The target is a phage tail assembly protein from Moraxella.

Target sequence: MTALVTPSTKTITLEHGVKLGDNIITQITITKPLVSHLKGVSLTKLIDMQLDEVAKIIPRVTSPMIPQQAFDTIEFTDFLHLCGEILGFLTNAATEATPDE

Starting minibinder sequence: SNLSDLDKYLLKKAEKITKKLKEKEDKPVKIEDLKNFVQIHGILKGFGQEEIADKILKLIKEVVKADEETKKKIKKEIIKLALEGIEIVEKLYN

Backbone model:
């Protein structure tokens, strides 16, 4: 079984999870940021993991959506995990050998 | 092998962060260090260093829970892995 891997996404399991309404959600799918997701986002501030910048992009690239308000209650290790995955999507060096042939 | 301007910036960032951490490796772990560990993890993962990056991520999760003595040991291990990963990336692309 070979899955189609054209959208750059990764599903992670948060250790504590985020409260979305009355539910606690632990499984989050993160999408590689597109140009539209980066509207109004400073890449240098995002790479520096500035909270206000991270808070702009997280709702745009997470499914289920993690709204900015969830950051009031998110556990710090879960926040770090989300940030690391987003940073990993910012480089294309590992994908230079694209299977476009 | 050419790196994009963004990729060059990211690699230089990981190098600078790791050097700064190494210079202060015997100092207590601070919140800024945790941010720096995550930056290194993400950058190395993006350069295809999945195994090293996964080891660093596991250590980040451990360092948050650890006492101060253990935090210092974990910081040193993260720095060692960061230097190893950066060297591999530099050899692949320089």
């Amino acid at each position: 079984m070979t899955a189609l891997v054209t959208p750059s996404t990764k599903t992670i399991t948060l250790e504590h999870g985020v409260k979305l309404g009355d539910n606690i959600i632990t499984q989050i799918t993160i999408t590689k940021p597109l140009v539209s997701h980066l509207k109004g986002v400073s890449l240098t501030k995002l790479i520096d993991m500035q909270l206000d910048e991270v808070a702009k992009i997280i709702p745009r690239v997470t499914s289920p959506m993690i709204p900015q308000q969830a950051f009031d209650t998110i556990e710090f290790t879960d926040f770090l995990h989300l940030c690391g995955e987003i940073l990993g999507f910012l480089t294309n060096a590992a994908t230079e050998a694209t299977p476009d042939e | 092998s050419n790196l994009s301007d963004l990729d060059k910036y990211l690699l230089k960032k990981a190098e600078k962060i790791t050097k700064k951490l190494k210079e202060k490796e015997d100092k207590p772990v601070k919140i800024e260090d945790l941010k720096n560990f995550v930056q290194i993890h993400g950058i190395l993962k993006g350069f295809g260093q999945e195994e090293i990056a996964d080891k660093i991520l596991k250590l980040i999760k451990e360092v948050v829970k650890a006492d101060e003595e253990t935090k210092k040991k974990i910081k040193k291990e993260i720095i060692k892995l960061a230097l190893e990963g950066i060297e591999i990336v530099e050899k692949l692309y320089n």

All structures and binding effects here are computed rather than measured, and they may be mistaken.

## Mutant 1: Y9→K

Y9, in the binder's first helix, rests against I47 of the target. With lysine in its place, the mutant ranks lower than its parent, the starting design. No reliable bound structure emerges, so the new contacts are unknown. A flexible, charged side chain is probably a poorer cover for isoleucine than an aromatic ring is. Y9 stays.

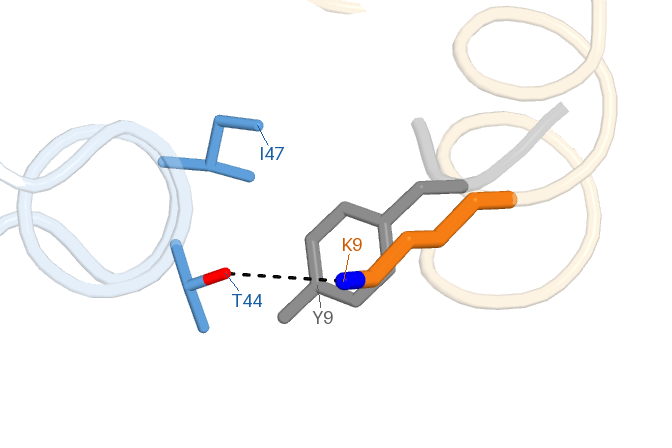
Y9→K is shown with the old side chain in gray, the new one in orange, and target residues T44 and I47 in blue. The close-ups each come from a single predicted structure, whose polar contacts are dashed; the text goes by what most predictions agree on, which may be fewer bonds.

## Mutant 2: F47→Y

In binder helix 2, F47 touches A93 in a target loop. Tyrosine adds a hydroxyl to the tip of the ring, and predicted affinity falls. The mutant cannot be placed on the target with confidence. One possibility is that the hydroxyl lacks room or a hydrogen-bond partner. The parent is kept.

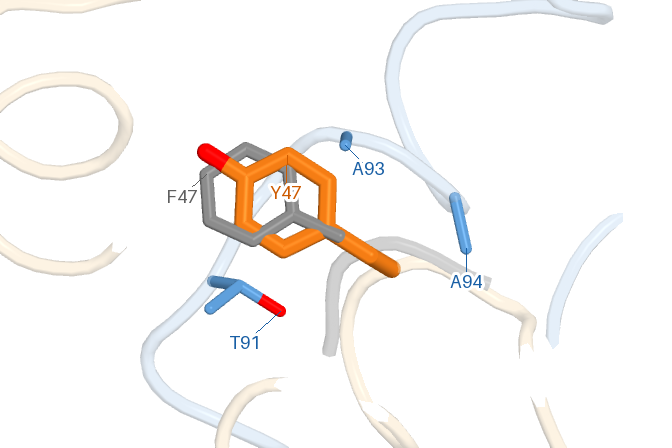
The binder's F47→Y swap appears beside target residues T91, A93 and A94.

## Mutant 3: F47→V

The same ring that meets target A93 now gives way to a short, branched valine. The result is a large predicted loss, and F47 is retained. Again the bound arrangement is uncertain. Taken with the tyrosine mutant, this suggests that the site needs both the reach and the nonpolar character of phenylalanine.

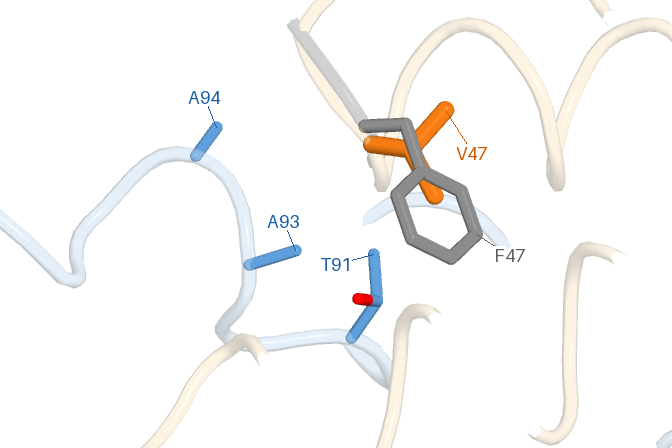
The F47→V mutant is laid onto the parent's pose, near target residues T91, A93 and A94.

## Mutant 4: K35→I

K35 in binder helix 2 lies against target D48 and M49 and donates a hydrogen bond to the D48 backbone. Swapping it for isoleucine leaves predicted affinity essentially unchanged, so the parent stands. I35 keeps only the M49 contact, while binder D7 now sits near the like-charged target E96. Nonpolar packing on methionine may make up for the lost bond.

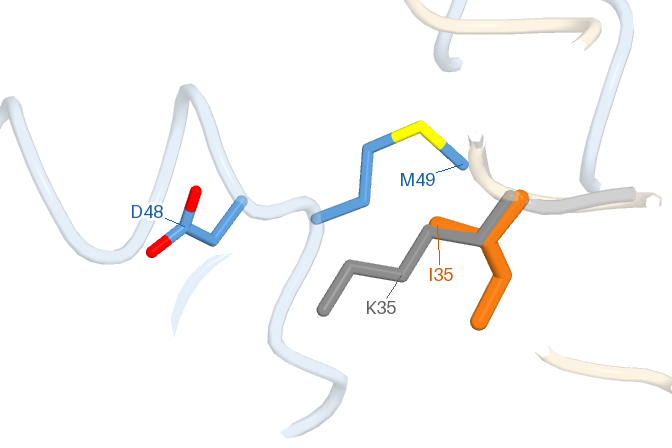
K35→I is shown with D48 and M49 of the target.

## Mutant 5: K65→R

From binder helix 3, K65 forms a salt bridge with target E15. Arginine presents the same charge in a broader group, and the mutant ranks about level with the parent. R65 finds no lasting partner, and binder D7 loses its packing against target A93. The bridge probably contributes little, as is common for charge pairs exposed to water. The swap is not adopted.

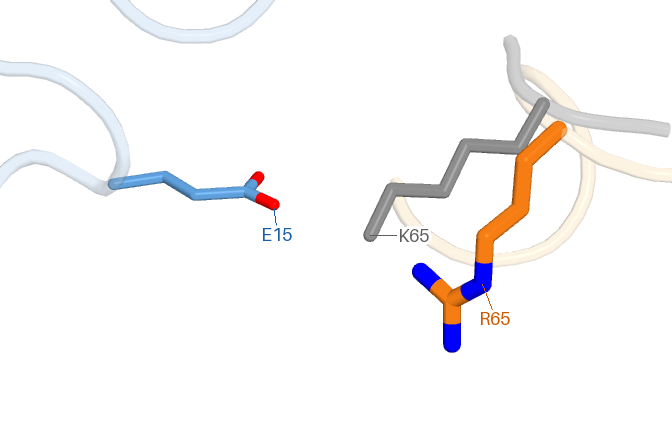
K65→R is drawn alongside target residue E15.

## Mutant 6: Y9→W

Tryptophan puts a larger ring system where binder Y9 meets target I47. This mutant is expected to be a weaker binder and is set aside. W9 still touches I47, but binder K35 loses its hydrogen bond to the target's D48 backbone. The extra bulk may shift the fit. Since lysine also ranks lower, the site seems to prefer a ring of tyrosine's size.

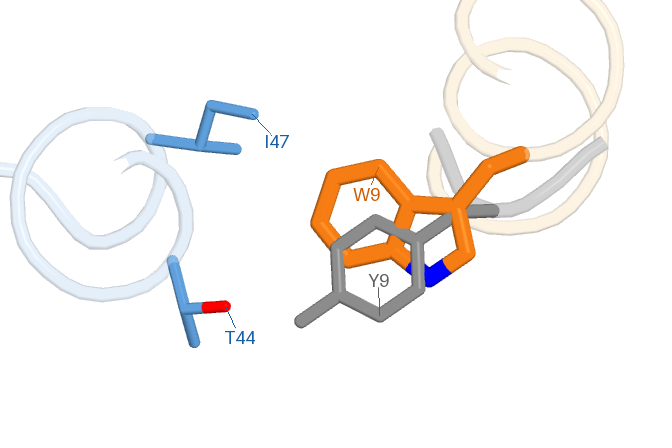
Y9→W appears next to target residues T44 and I47.

## Mutant 7: K61→E

K61 in binder helix 3 only grazes target H81. Reversing its charge with glutamate brings no clear predicted gain or loss, and the parent remains. E61 makes no persistent contact, and packing is lost between binder H41 and target G84 and between binder L57 and target H81. The contacts do not explain why these losses cost so little.

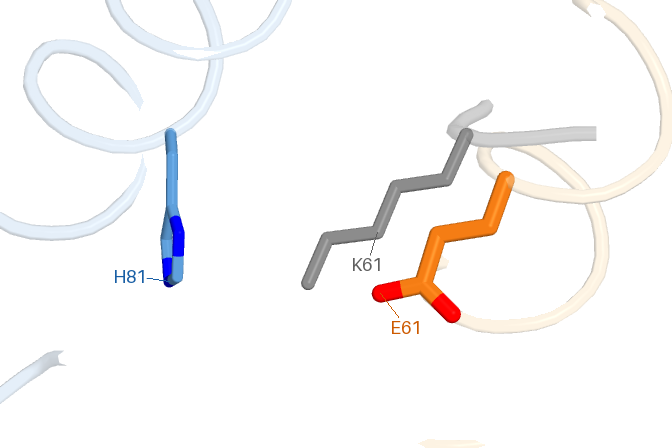
K61→E is shown with the target's H81.

## Mutant 8: K35→E

Glutamate replaces the binder lysine that touches target M49 and hydrogen-bonds to the backbone of target D48. Predicted affinity decreases, so K35 stays. There is no dependable model of the new contacts, but repulsion from the acidic D48 is a reasonable inference. It would explain why neutral isoleucine is tolerated here while a negative charge is not.

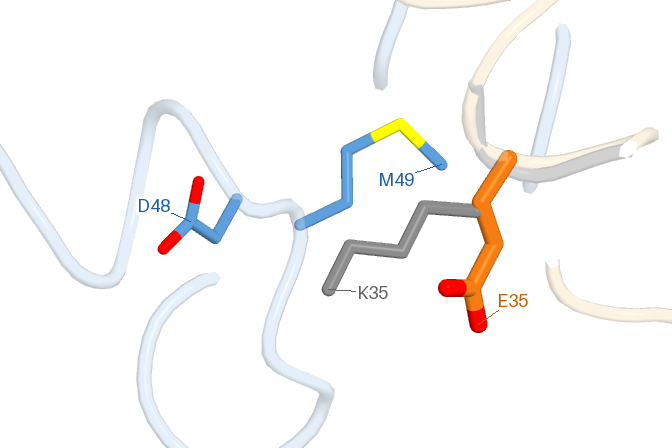
K35→E is pictured beside target residues D48 and M49.

## Mutant 9: G46→I

G46 in binder helix 2 brushes target G88, T91 and A94. With a bulky isoleucine here, the mutant ranks far lower and is dropped. Its position on the target is unresolved. Glycine, having no side chain, probably allows a close approach of the two chains that isoleucine would obstruct.

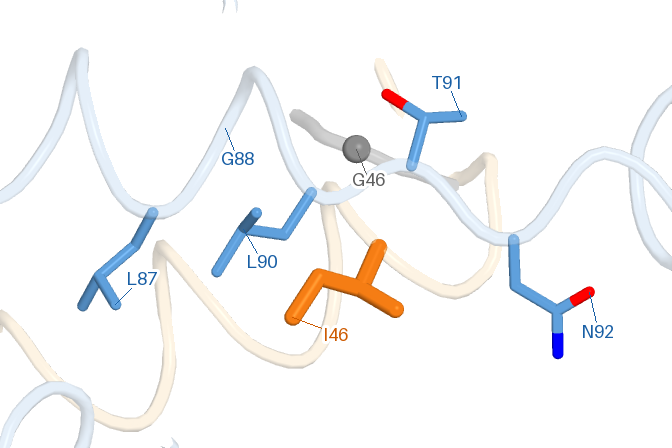
G46→I is shown among target residues L87, G88, L90, T91 and N92.

## Mutant 10: V38→A

V38 in binder helix 2 sits against target M49, L80 and C83. Trimming it to alanine gives a large predicted gain, and this mutant becomes the parent. A38 still touches M49 and L80 but no longer reaches C83. Farther along the helix, binder I43 now packs against target L87, and binder K45 against target K10. Valine may have been slightly too large, propping the helix away from the target. Giving up a local contact can thus let a longer stretch settle into place.

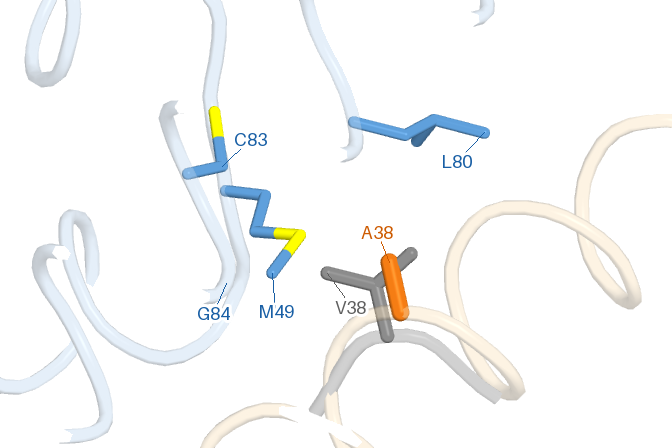
V38→A is drawn with target residues M49, L80, C83 and G84.

## Mutant 11: H41→F

One turn from A38, binder H41 lies over G84 in a target helix. When phenylalanine replaces it, predicted affinity rises. F41 keeps the G84 contact and extends to target H81 and E85. A glycine leaves a shallow hollow on a helix surface, and the larger, less polar ring probably covers it more fully. The parent now carries both V38→A and H41→F.

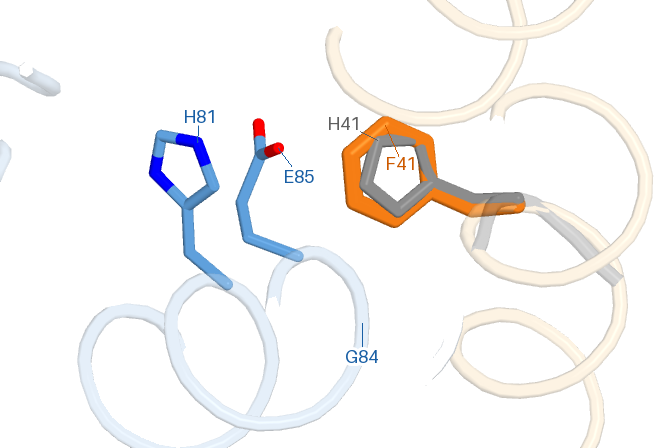
H41→F appears with H81, G84 and E85 of the target.

## Mutant 12: N36→H

N36 belongs to binder helix 2 but has no consistent contact with the target. Histidine here makes no appreciable difference to predicted affinity. H36 also stays clear of the target, which likely accounts for the result, although binder L10 loses touch with target L90. The swap is not carried forward.

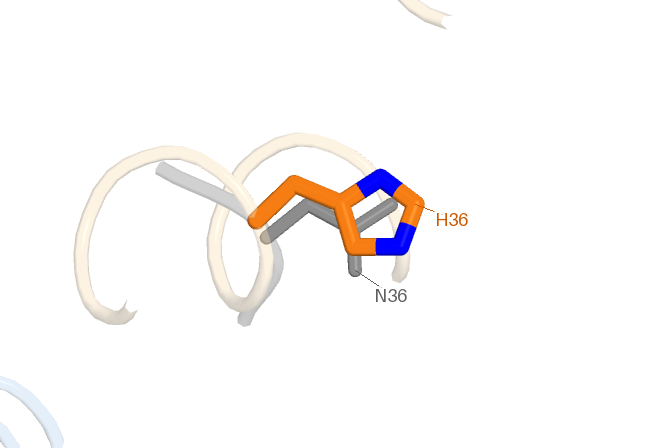
The binder's N36→H swap is shown with no target residue close enough to draw.

## Mutant 13: V64→A

Alanine shortens V64, a residue of binder helix 3 that leans on target T77. The mutant ranks roughly even with the parent, which is retained. A64 only skims T77, so this packing seems to be a minor contributor. Compare position 38, where the same swap has a large effect: its value depends on the surroundings.

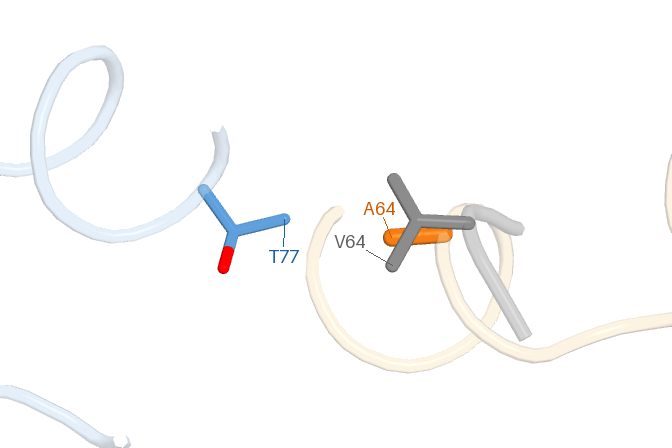
V64→A is pictured next to target residue T77.

## Mutant 14: Q39→E

Q39 in binder helix 2 hydrogen-bonds to the backbone of target I47 and packs against target M49 and L87. Glutamate has nearly the same shape but a negative charge. The swap brings a predicted loss and is discarded.

E39 keeps the packing, loses the hydrogen bond and lies near the acidic target D48. Elsewhere, binder K13 gains contact with target I47, while binder L10 and F47 part from target L90 and T91, respectively. The likely cost is trading a hydrogen-bond donor for a repelling charge.

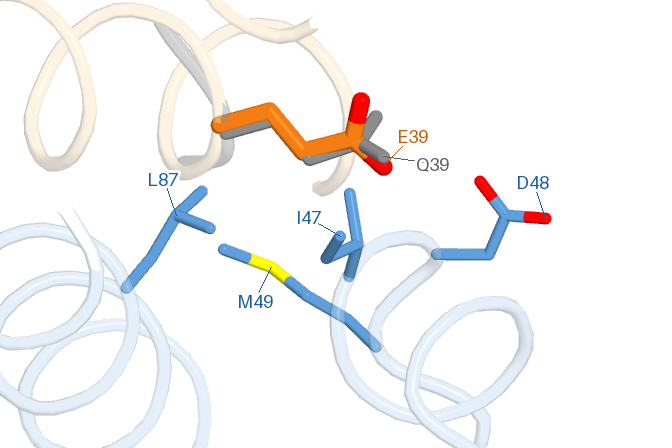
Q39→E is shown with target residues I47, D48, M49 and L87.

## Mutant 15: K35→L

In the current parent, K35 still bonds to the target's D48 backbone and touches its M49. With leucine instead, predicted affinity holds about steady, and lysine is kept. L35 retains only the M49 contact, and binder K61 takes over from V64 against target T77. As with isoleucine, nonpolar packing appears to be an adequate substitute for the bond.

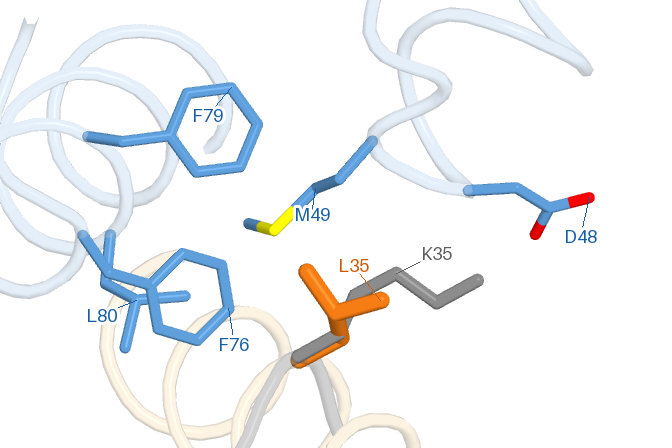
K35→L appears among target residues D48, M49, F76, F79 and L80.

## Mutant 16: I88→K

I88, in binder helix 4, has no stable contact with the target. The lysine mutant is expected to bind about as well as the parent, which stays in place. K88 does not engage the target either, though binder D7 loses its packing on target T91. The position probably lies too far from the interface to matter much.

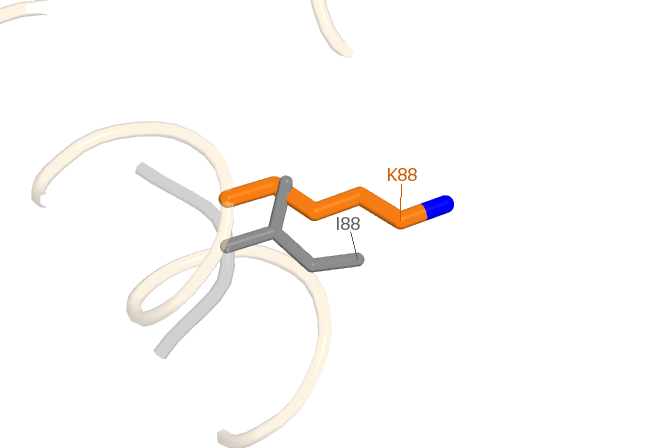
The binder's I88→K swap is drawn without target residues, as none is near enough.

## Mutant 17: F41→Y

Binder F41 spans target H81, G84 and E85. Adding a hydroxyl to make tyrosine leaves the ranking much the same, so F41 remains. Y41 rests on H81 and G84 and exchanges packing on E85 for a hydrogen bond to it. Binder K13 also picks up target I47. The six-membered ring probably supplies the advantage over histidine, with the new bond only offsetting those the hydroxyl would make to water.

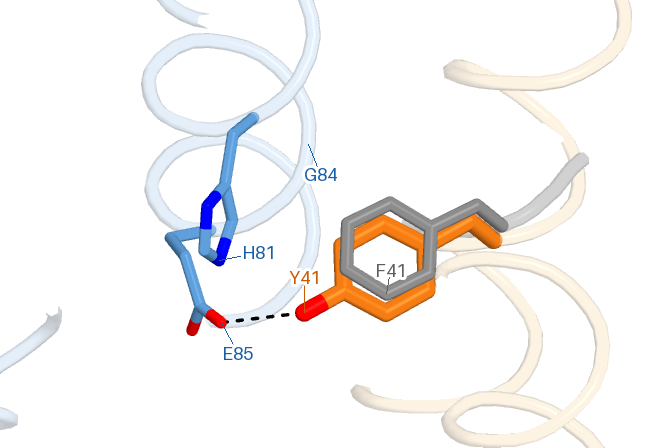
F41→Y is shown beside target residues H81, G84 and E85.

## Mutant 18: I31→V

I31 in binder helix 2 meets the ring of target F76. Valine is one carbon smaller, and predicted affinity scarcely moves. V31 still reaches F76, which suggests that either branched side chain suffices. Binder K13 gains contact with target I47, while binder D7 loses its hydrogen bond to the target's A93 backbone. The parent keeps I31.

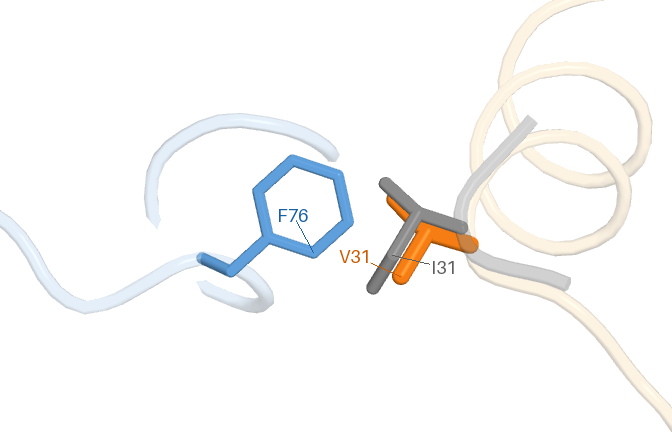
I31→V is pictured with the target's F76.

## Mutant 19: Q39→K

Lysine replaces the binder glutamine that bonds to the target's I47 backbone and lies against its M49 and L87. The mutant ranks about equal to the parent and is not adopted.

K39 preserves the packing and trades the hydrogen bond for contact and a salt bridge with target D48. Binder K13 loses its own bridge to D48 and touches I47, while binder D7 and L10 lose packing on target T91 and L90, respectively. The new bridge seems mainly to replace an existing one, though lysine avoids the repulsion inferred for glutamate.

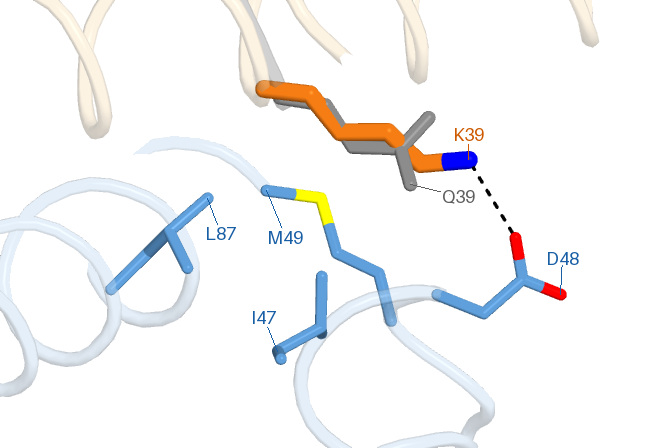
Q39→K is drawn with target residues I47, D48, M49 and L87.

## What the target wants from a binder

The best design overall is mutant 11, which combines V38→A and H41→F. It ranks far higher than the starting design, and its interface is predicted with confidence.

Final sequence: SNLSDLDKYLLKKAEKITKKLKEKEDKPVKIEDLKNFAQIFGILKGFGQEEIADKILKLIKEVVKADEETKKKIKKEIIKLALEGIEIVEKLYN

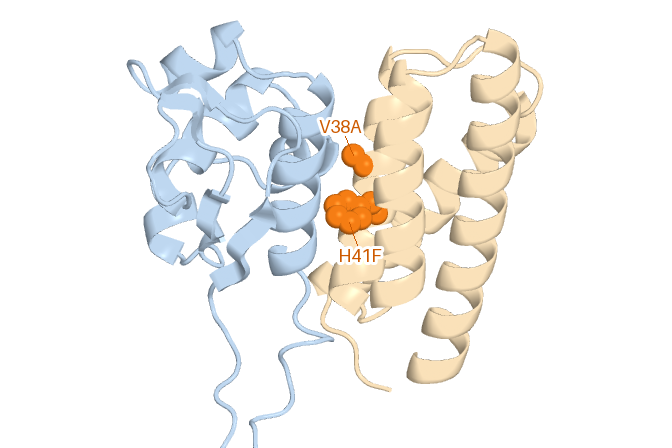
The whole final complex is shown with the target in pale blue, the binder in pale orange, and the changed side chains A38 and F41 as orange spheres.

The predictions favor a close fit along binder helix 2. That means a small alanine at 38 against target M49 and L80, phenylalanine or tyrosine at 41 over target G84, glycine at 46 with its backbone hydrogen-bonded to target T91, and phenylalanine at 47 against target T91 and A93. In helix 1, they favor tyrosine at 9 against target I47. Binder D7, L10 and K13 also make contacts there, but no swap tests them directly.

Near target D48, the neutral and positive side chains tried are about equally acceptable: lysine, isoleucine or leucine at binder position 35, and glutamine or lysine at 39. Binder positions 31, 36, 61, 64, 65 and 88 each tolerate the one swap tried, without a predicted gain.

The predictions disfavor glutamate at binder positions 35 and 39, lysine or tryptophan at 9, and tyrosine at 47. Above all, they argue against extra bulk at 38 or 46 and against shrinking F47 to valine.